The target is the bacterial small ribosomal subunit protein bS16.

Target sequence: MAVKLRLKRVGARNTPAYRIVATDGRNPRDGRPKEELGTYEPLSKNEPNFSINLERAEYWLSVGAQPSDTVRSFIRKARRASKAADA

Starting minibinder sequence: GKKLSKAERRRARRRAELADLYRQLFRWLDRVERAYARKGLDASDVISELSDLPFAPVIDYLMEGPNPDLDKAVAALRKALAELKKKAEALIQ

Backbone model:
């Protein structure tokens, strides 16, 4: 399984934004993701400045997808938020 | 308190500093993307890898509760930007 969970840069010049994506690491020229999982806007003043579909991220992890260090941090934060809501 | 205290002014300065460092980061990413385009290459993977360098170490400081450690976040971002600049310069050649 060569799926990666990583940031994909999007948006206009001067407005940096990212999508959090599950992508096939063997097709870099195409760049089309298998699934978009969320967004990240590092300069946004919103809190949080990211969103991630945790259920779908967990699915991809369960089938062996490799998250980048940044996406791993987003997942950890989302897991903590989900646990606090359940408690 | 409608006027900013010394501590609030310091935090505002640090957030402005972070924003400036992020803008420098994105200018380097833009340069890499343009260099790849001139060679007919897609930069998506390398941009993703370069982006991970500064965000991973900084995000944990910025996401630590309601009062993040902005001094550590700025220091981590400065270090990561220096590393990213070196990698970007090598890729642009």
């Amino acid at each position: 399984m060569a799926v990666k969970l990583r940031l994909k840069r999007v948006g206009a010049r001067n407005t940096p934004a990212y999508r959090i994506v599950a992508t096939d690491g063997r097709n870099p020229r195409d760049g089309r993701p298998k699934e978009e999982l969320g967004t990240y806007e590092p300069l946004s003043k919103n809190e949080p400045n990211f969103s991630i579909n945790l259920e779908r991220a967990e699915y991809w992890l369960s089938v062996g997808a490799q998250p980048s260090d940044t996406v791993r941090s987003f997942i950890r934060k989302a897991r903590r938020a989900s646990k606090a809501a359940d408690a | 308190g409608k006027k900013l205290s010394k501590a609030e002014r310091r935090r505002a300065r640090r957030r402005a500093e972070l924003a400036d460092l992020y803008r420098q980061l994105f200018r380097w990413l833009d340069r890499v993307e343009r260099a790849y385009a001139r060679k007919g290459l897609d930069a998506s993977d390398v941009i993703s890898e370069l982006s991970d360098l500064p965000f991973a170490p900084v995000i944990d400081y910025l996401m630590e509760g309601p009062n993040p450690d902005l001094d550590k976040a700025v220091a981590a971002l400065r270090k990561a930007l220096a590393e990213l600049k070196k990698k970007a310069e090598a890729l642009i050649q």

Every structure and change in binding described here is a computed prediction, not a measurement.

What happens when the starting binder receives Y22→W and S51→M?

The pair is predicted to be very harmful. Originally, binder Y22 rests against target L43, while binder S51 touches and hydrogen-bonds to target Y18. The variant cannot be placed reliably on the target. Both new side chains are larger, so crowding is plausible at either site. The starting design remains the running best.

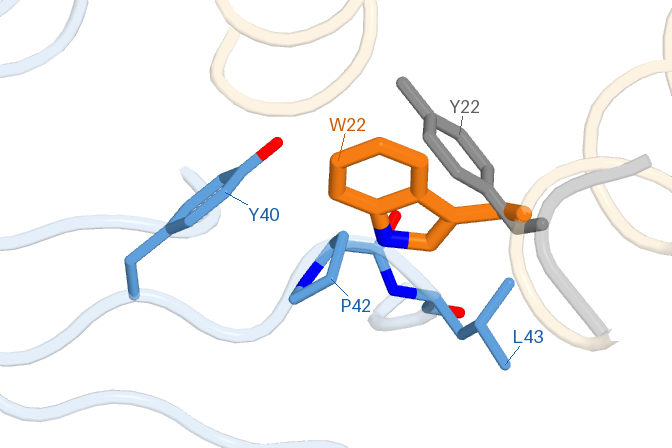
Y22→W laid onto the earlier design's pose, with the old side chain gray, the new one orange and target Y40, P42 and L43 blue. The close-ups each come from a single predicted structure, whose polar contacts are dashed; some don't hold up in repeat predictions, and the text doesn't count them.

How does the binder fare with Y22→F, F26→M and S48→P?

Predicted affinity is far lower, and the variant, whose binding geometry is uncertain, is dropped. Binder Y22 loses its hydroxyl, and F26 loses the ring that lies against target P16, Y18, P42 and L43. Proline cannot reproduce the hydrogen bond from binder S48 to the backbone of target L7, and it may also distort the binder's second helix.

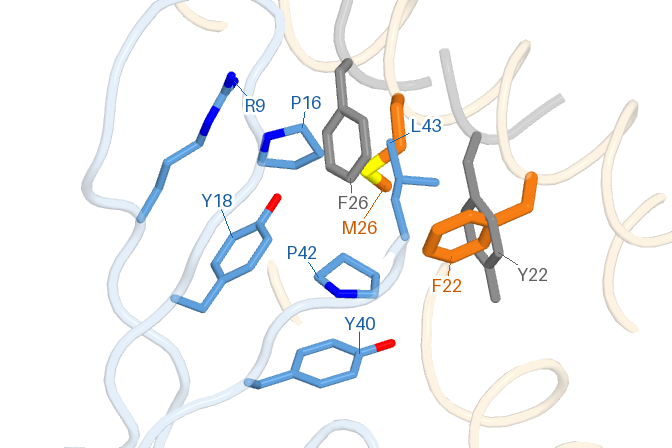
F26→M and Y22→F near target P16, Y18, P42 and L43.

What about E33→W, R34→Y and S51→D?

The calculation strongly disfavors them and finds no dependable pose, so the start is retained. Binder E33 only grazes target R9, and replacing binder R34 should relieve repulsion from target R13. A charged aspartate at binder position 51, against target Y18, may be the larger problem, though its effect is not isolated.

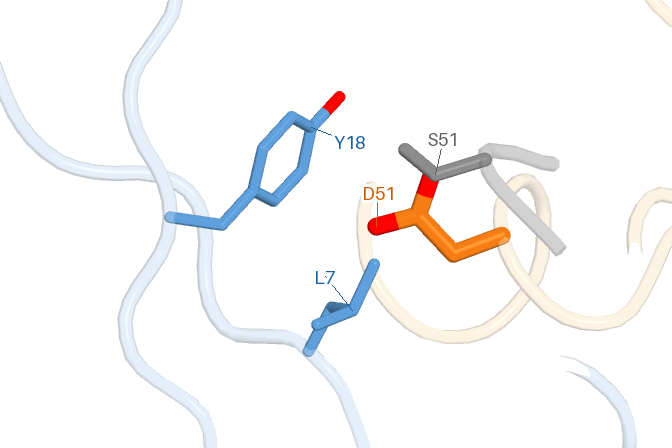
S51→D beside target L7 and Y18.

What do L25→F and P54→V do?

They are expected to help greatly, and this variant becomes the running best. Neither original residue has a steady target contact; afterward, binder F25 just brushes target Y18 and V54 still has none. Elsewhere, binder M63 gains contact with target F74, and binder D52 loses a hydrogen bond to the backbone of target D69. These shifts hardly explain the gain. Removing a proline may steady the second helix, or phenylalanine may improve the binder's internal packing.

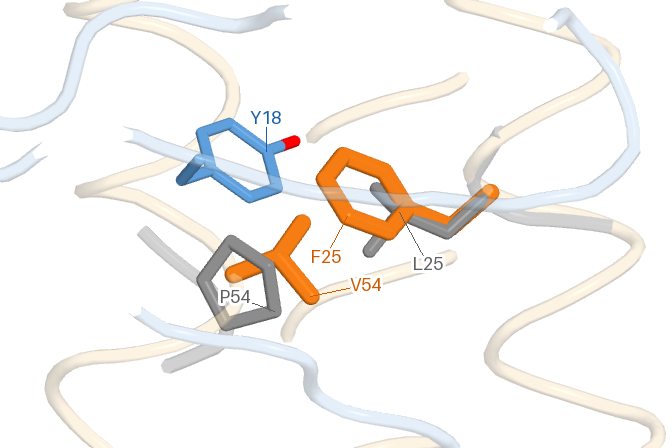
L25→F and P54→V with target Y18.

Does the picture change with L29→E and D45→E?

The pair is predicted to be harmless but no real gain, and is not kept. Binder E29 preserves leucine's contact with target R9, adds a salt bridge to it and hydrogen-bonds to target Y18, which binder S51 releases. Meanwhile, binder E45 gives up aspartate's salt bridge to target R6 and its contact with target R26. Gains and losses may cancel.

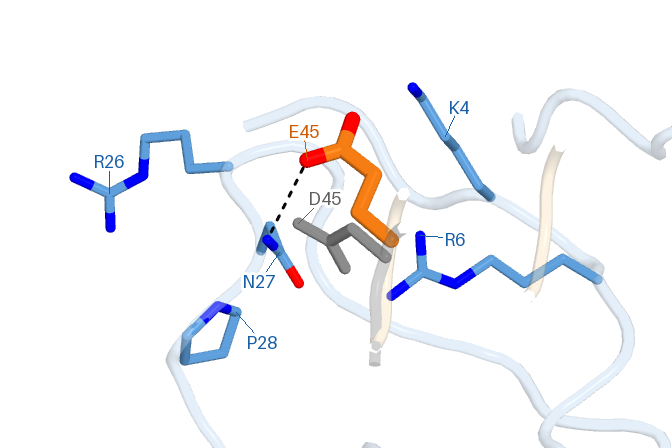
D45→E among target K4, R6, R26 and N27.

How are I59→Y and M63→F received?

They are expected to hurt, so the running best stands. Binder Y59 keeps target F74 but trades target Y40 for S73, while binder F63 keeps methionine's partners and adds target N49. The contacts offer no clear explanation, although two rigid rings may fit this patch less comfortably than aliphatic chains.

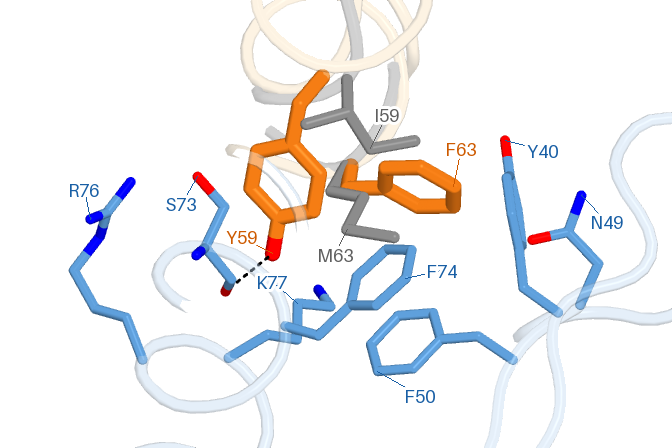
M63→F and I59→Y near target Y40, N49, F50, S73, F74 and K77.

What follows from E49→L, I59→L and M63→L?

Predicted affinity is higher, and all three pass into the running best. Binder position 49 has no lasting target contact before or after. Binder L59 stays on target F74 but leaves Y40. Binder L63 keeps target F50 and F74, touches S73 instead of K77, and moves its backbone hydrogen bond from target K77 to R80. Binder R23 also reaches target L43, and binder D52 adds hydrogen bonds with target D69 and T70. Leucine may combine helix stability with a suitable nonpolar shape, but no single substitution can be credited.

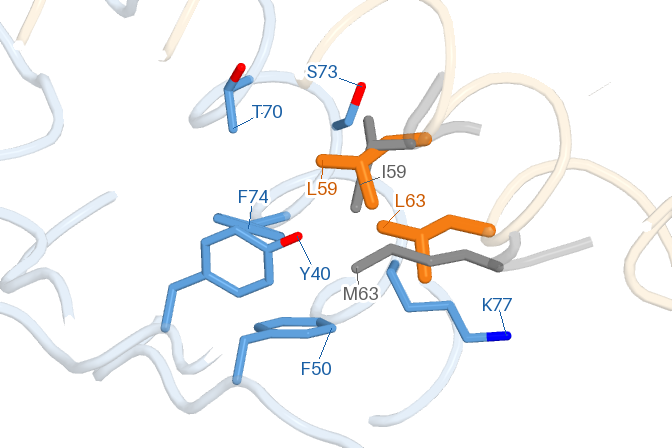
M63→L and I59→L near target Y40, F50, S73, F74 and K77.

Where do R15→K, D52→H and L59→G lead?

To much lower predicted affinity and no trustworthy pose, so they are discarded. In the running best, binder R15 pairs with target E47, binder D52 hydrogen-bonds to target S68, T70 and the D69 backbone, and binder L59 covers target F74. Histidine probably disturbs that polar network, while glycine removes a nonpolar side chain and may loosen the helix.

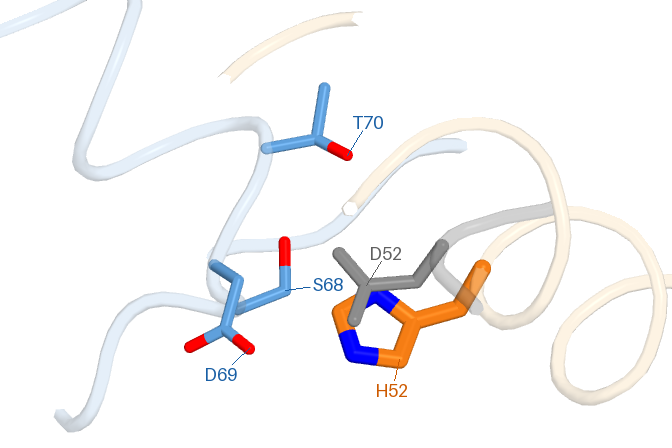
D52→H beside target S68, D69 and T70.

What if two charges are reversed, with R34→E and D52→R?

This is predicted to be very harmful and is not adopted. Binder R34 lies near target R13 and binder D52 near target D69, so each reversal could turn repulsion into attraction. Yet no convincing complex emerges. The hydrogen bonds of the short aspartate probably matter more than the like charge next to it.

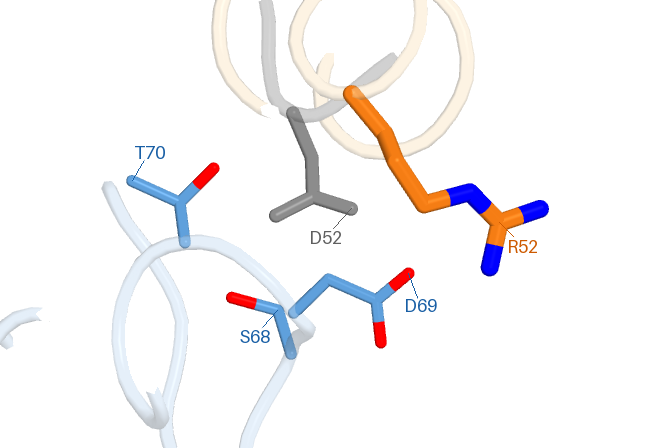
D52→R with target S68, D69 and T70.

How does a variant carrying Y22→N and E64→L compare?

It is heavily disfavored by the calculation and set aside. Binder N22 still touches target L43 but no longer reaches P42 as tyrosine does. In the loop after the binder's second helix, E64 forms salt bridges with target R76 and R80, which uncharged leucine merely skims. Both the smaller packing surface and the lost charge pairing could contribute.

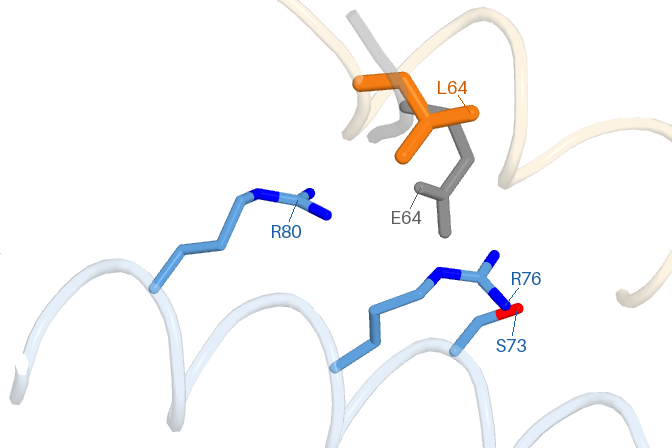
E64→L near target S73, R76 and R80.

What is the effect of I47→D with S51→L?

The pair is expected to hurt badly, and neither is kept. Binder I47 leans on target R9, whereas aspartate makes no steady contact despite its complementary charge. Binder L51 touches target L7 and Y18 but cannot make serine's hydrogen bond, and binder S48 loses its bond to the backbone of target L7. The bulkier leucine may hold this stretch of helix away.

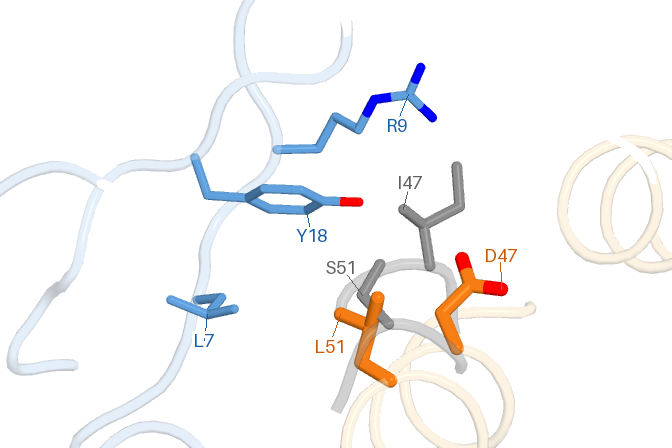
S51→L and I47→D with target L7, R9 and Y18.

And the three amides S48→Q, D52→N and A56→Q?

Predicted affinity is far lower, leaving the running best unchanged. Binder Q48 retains the bond to the target L7 backbone and adds one to target R6, while binder Q56 contacts target D69 as alanine does. Binder N52, however, keeps only a hydrogen bond to target T70 out of aspartate's network, and binder L29 and I47 both leave target R9. These losses plausibly outweigh the new bond.

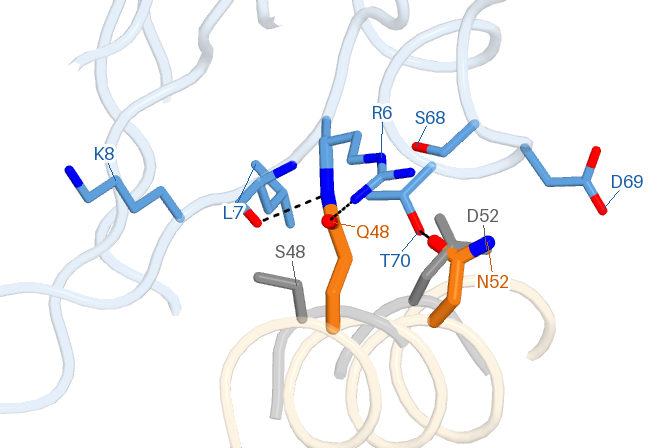
D52→N and S48→Q near target R6, L7, S68, D69 and T70.

What comes of shortening two side chains with F55→V and E64→D?

The calculation strongly disfavors the variant, which has no reliable pose and goes no further. Binder F55 nestles among target L7, Y18, Y40 and P42, a space valine is probably too small to fill. Aspartate preserves the charge at binder position 64 but may fall short of target R76 and R80.

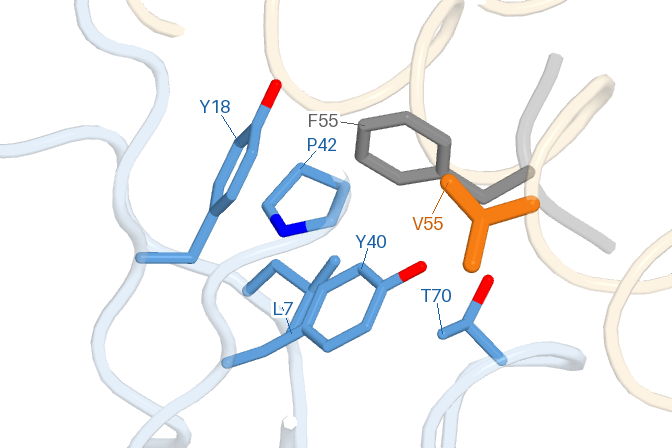
F55→V among target L7, Y18, Y40 and P42.

How do A19→G, F26→V and D60→T turn out?

Together they are predicted to be harmful and are left behind. Binder V26 keeps target P16 and adds N14, but loses the ring's contacts with target P42 and L43. Binder position 19 grazes target L43 either way, and binder position 60 loses only a faint touch on target S73. Reduced packing at position 26 is a reasonable suspect, though all three new residues also tend to weaken helices.

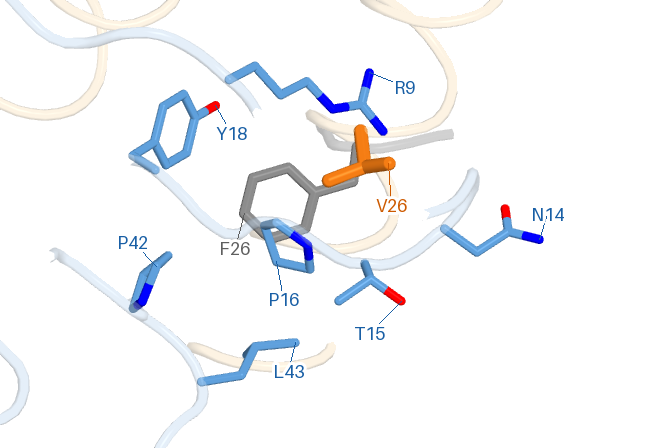
F26→V near target N14, P16, P42 and L43.

What does the calculation make of F26→K and D30→G?

It disfavors them sharply and cannot settle on a complex, so the running best holds. Lysine brings a charge to where binder F26 meets the nonpolar target residues P16, P42 and L43. Glycine removes the side chain through which binder D30 pairs with target R9 and touches target R13. Either could unseat the first helix.

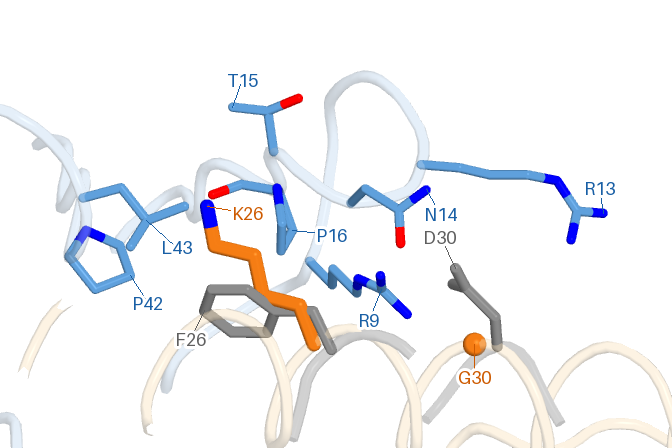
F26→K and D30→G laid onto the earlier design's pose, with target R9, R13, P16, P42 and L43.

What happens with R27→L and L63→Q?

Predicted affinity is lower, and the pair is not carried forward. Binder position 27 loses only a glancing contact with target N14. Binder Q63 rests on target K77, abandoning leucine's contacts with target F50, S73, F74 and R80, and binder E64 loses its salt bridge to target R76. A polar amide seems a poorer partner for the target's two phenylalanines.

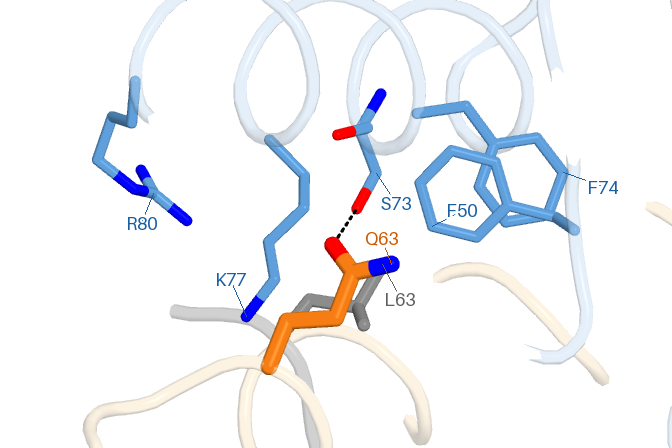
L63→Q near target F50, S73, F74, K77 and R80.

How about combining S51→G, A56→E and L63→Q?

The combination is expected to hurt severely and is rejected. With no credible pose, only the old contacts offer clues. Glycine removes the hydroxyl that binder S51 offers target Y18, glutamate puts a negative charge where binder A56 touches target D69, and glutamine again replaces the leucine on target F50 and F74. Since L63→Q costs less in the previous variant, the other substitutions probably add to the loss.

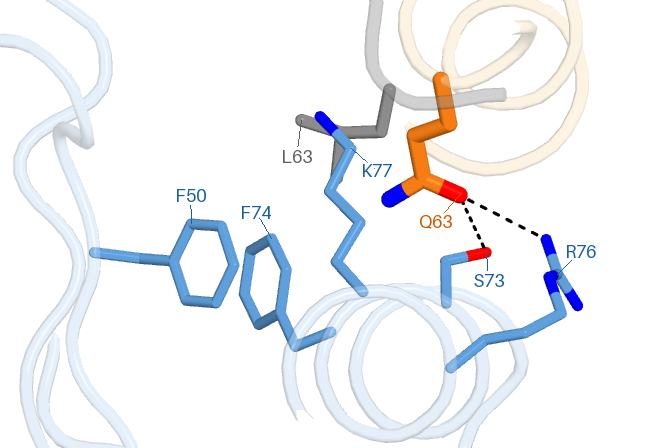
L63→Q with target F50, S73, F74, R76 and K77.

What results from L29→Y, D30→W and R34→E?

They are predicted to be very harmful, and the running best stays. Binder Y29 only brushes target R9, where leucine sits against it. Binder W30 still touches target R13 but lacks aspartate's salt bridge to R9, and binder E34 escapes the like charge of target R13 without finding a partner. Binder E33 picks up a salt bridge to target R9, apparently too little compensation, especially as binder I47 also leaves that arginine.

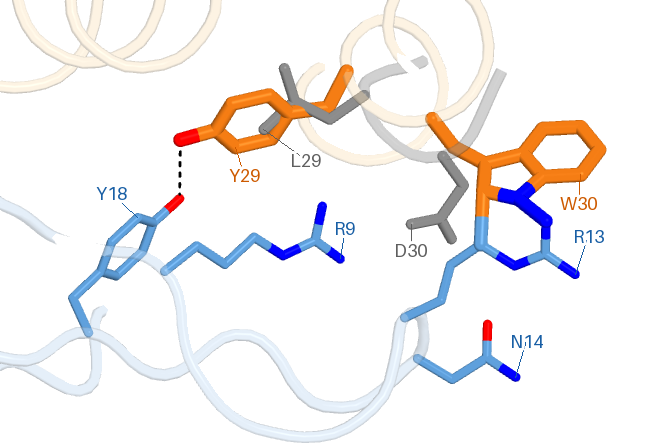
D30→W and L29→Y near target R9, R13, N14 and Y18.

The best design overall carries L25→F, E49→L, P54→V, I59→L and M63→L, and its predicted affinity is far higher than that of the start.

Its sequence is: GKKLSKAERRRARRRAELADLYRQFFRWLDRVERAYARKGLDASDVISLLSDLVFAPVLDYLLEGPNPDLDKAVAALRKALAELKKKAEALIQ

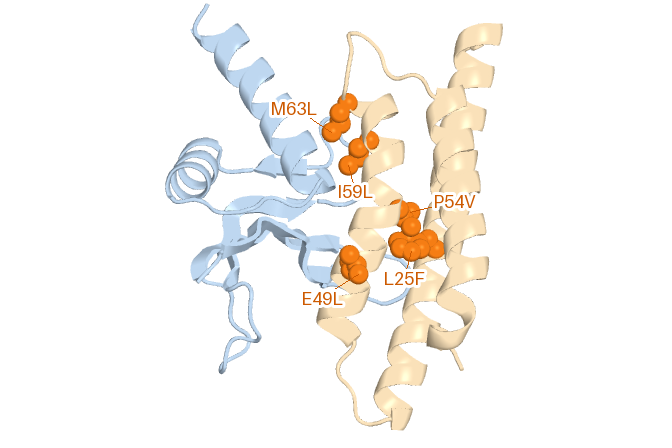
The whole final complex, with the target pale blue, the binder pale orange and the side chains that differ from the start as orange spheres.

What, then, does this target want from a binder?

Because substitutions come in groups, the preferences of single positions are inferences. The predictions favor aromatic binder residues at 22 and 26 against target P42 and L43, and at 55 among target L7, Y18, Y40 and P42. They favor leucines at binder positions 59 and 63 over target F74, along with binder F25 and V54, which may act through the binder's own fold.

Among polar contacts, they favor small serines at binder positions 48 and 51 for the target L7 backbone and Y18, and aspartate at 52 for target S68 through T70. Acidic binder residues D30 and E64 complement target R9, R76 and R80, with binder I47 also supporting target R9.

The predictions argue against shrinking the nonpolar anchors or making them polar, enlarging binder S51, placing rings at both 59 and 63, putting glycine or proline in the contacting helices, and sacrificing the hydrogen bonds of binder D52 merely to remove a like charge.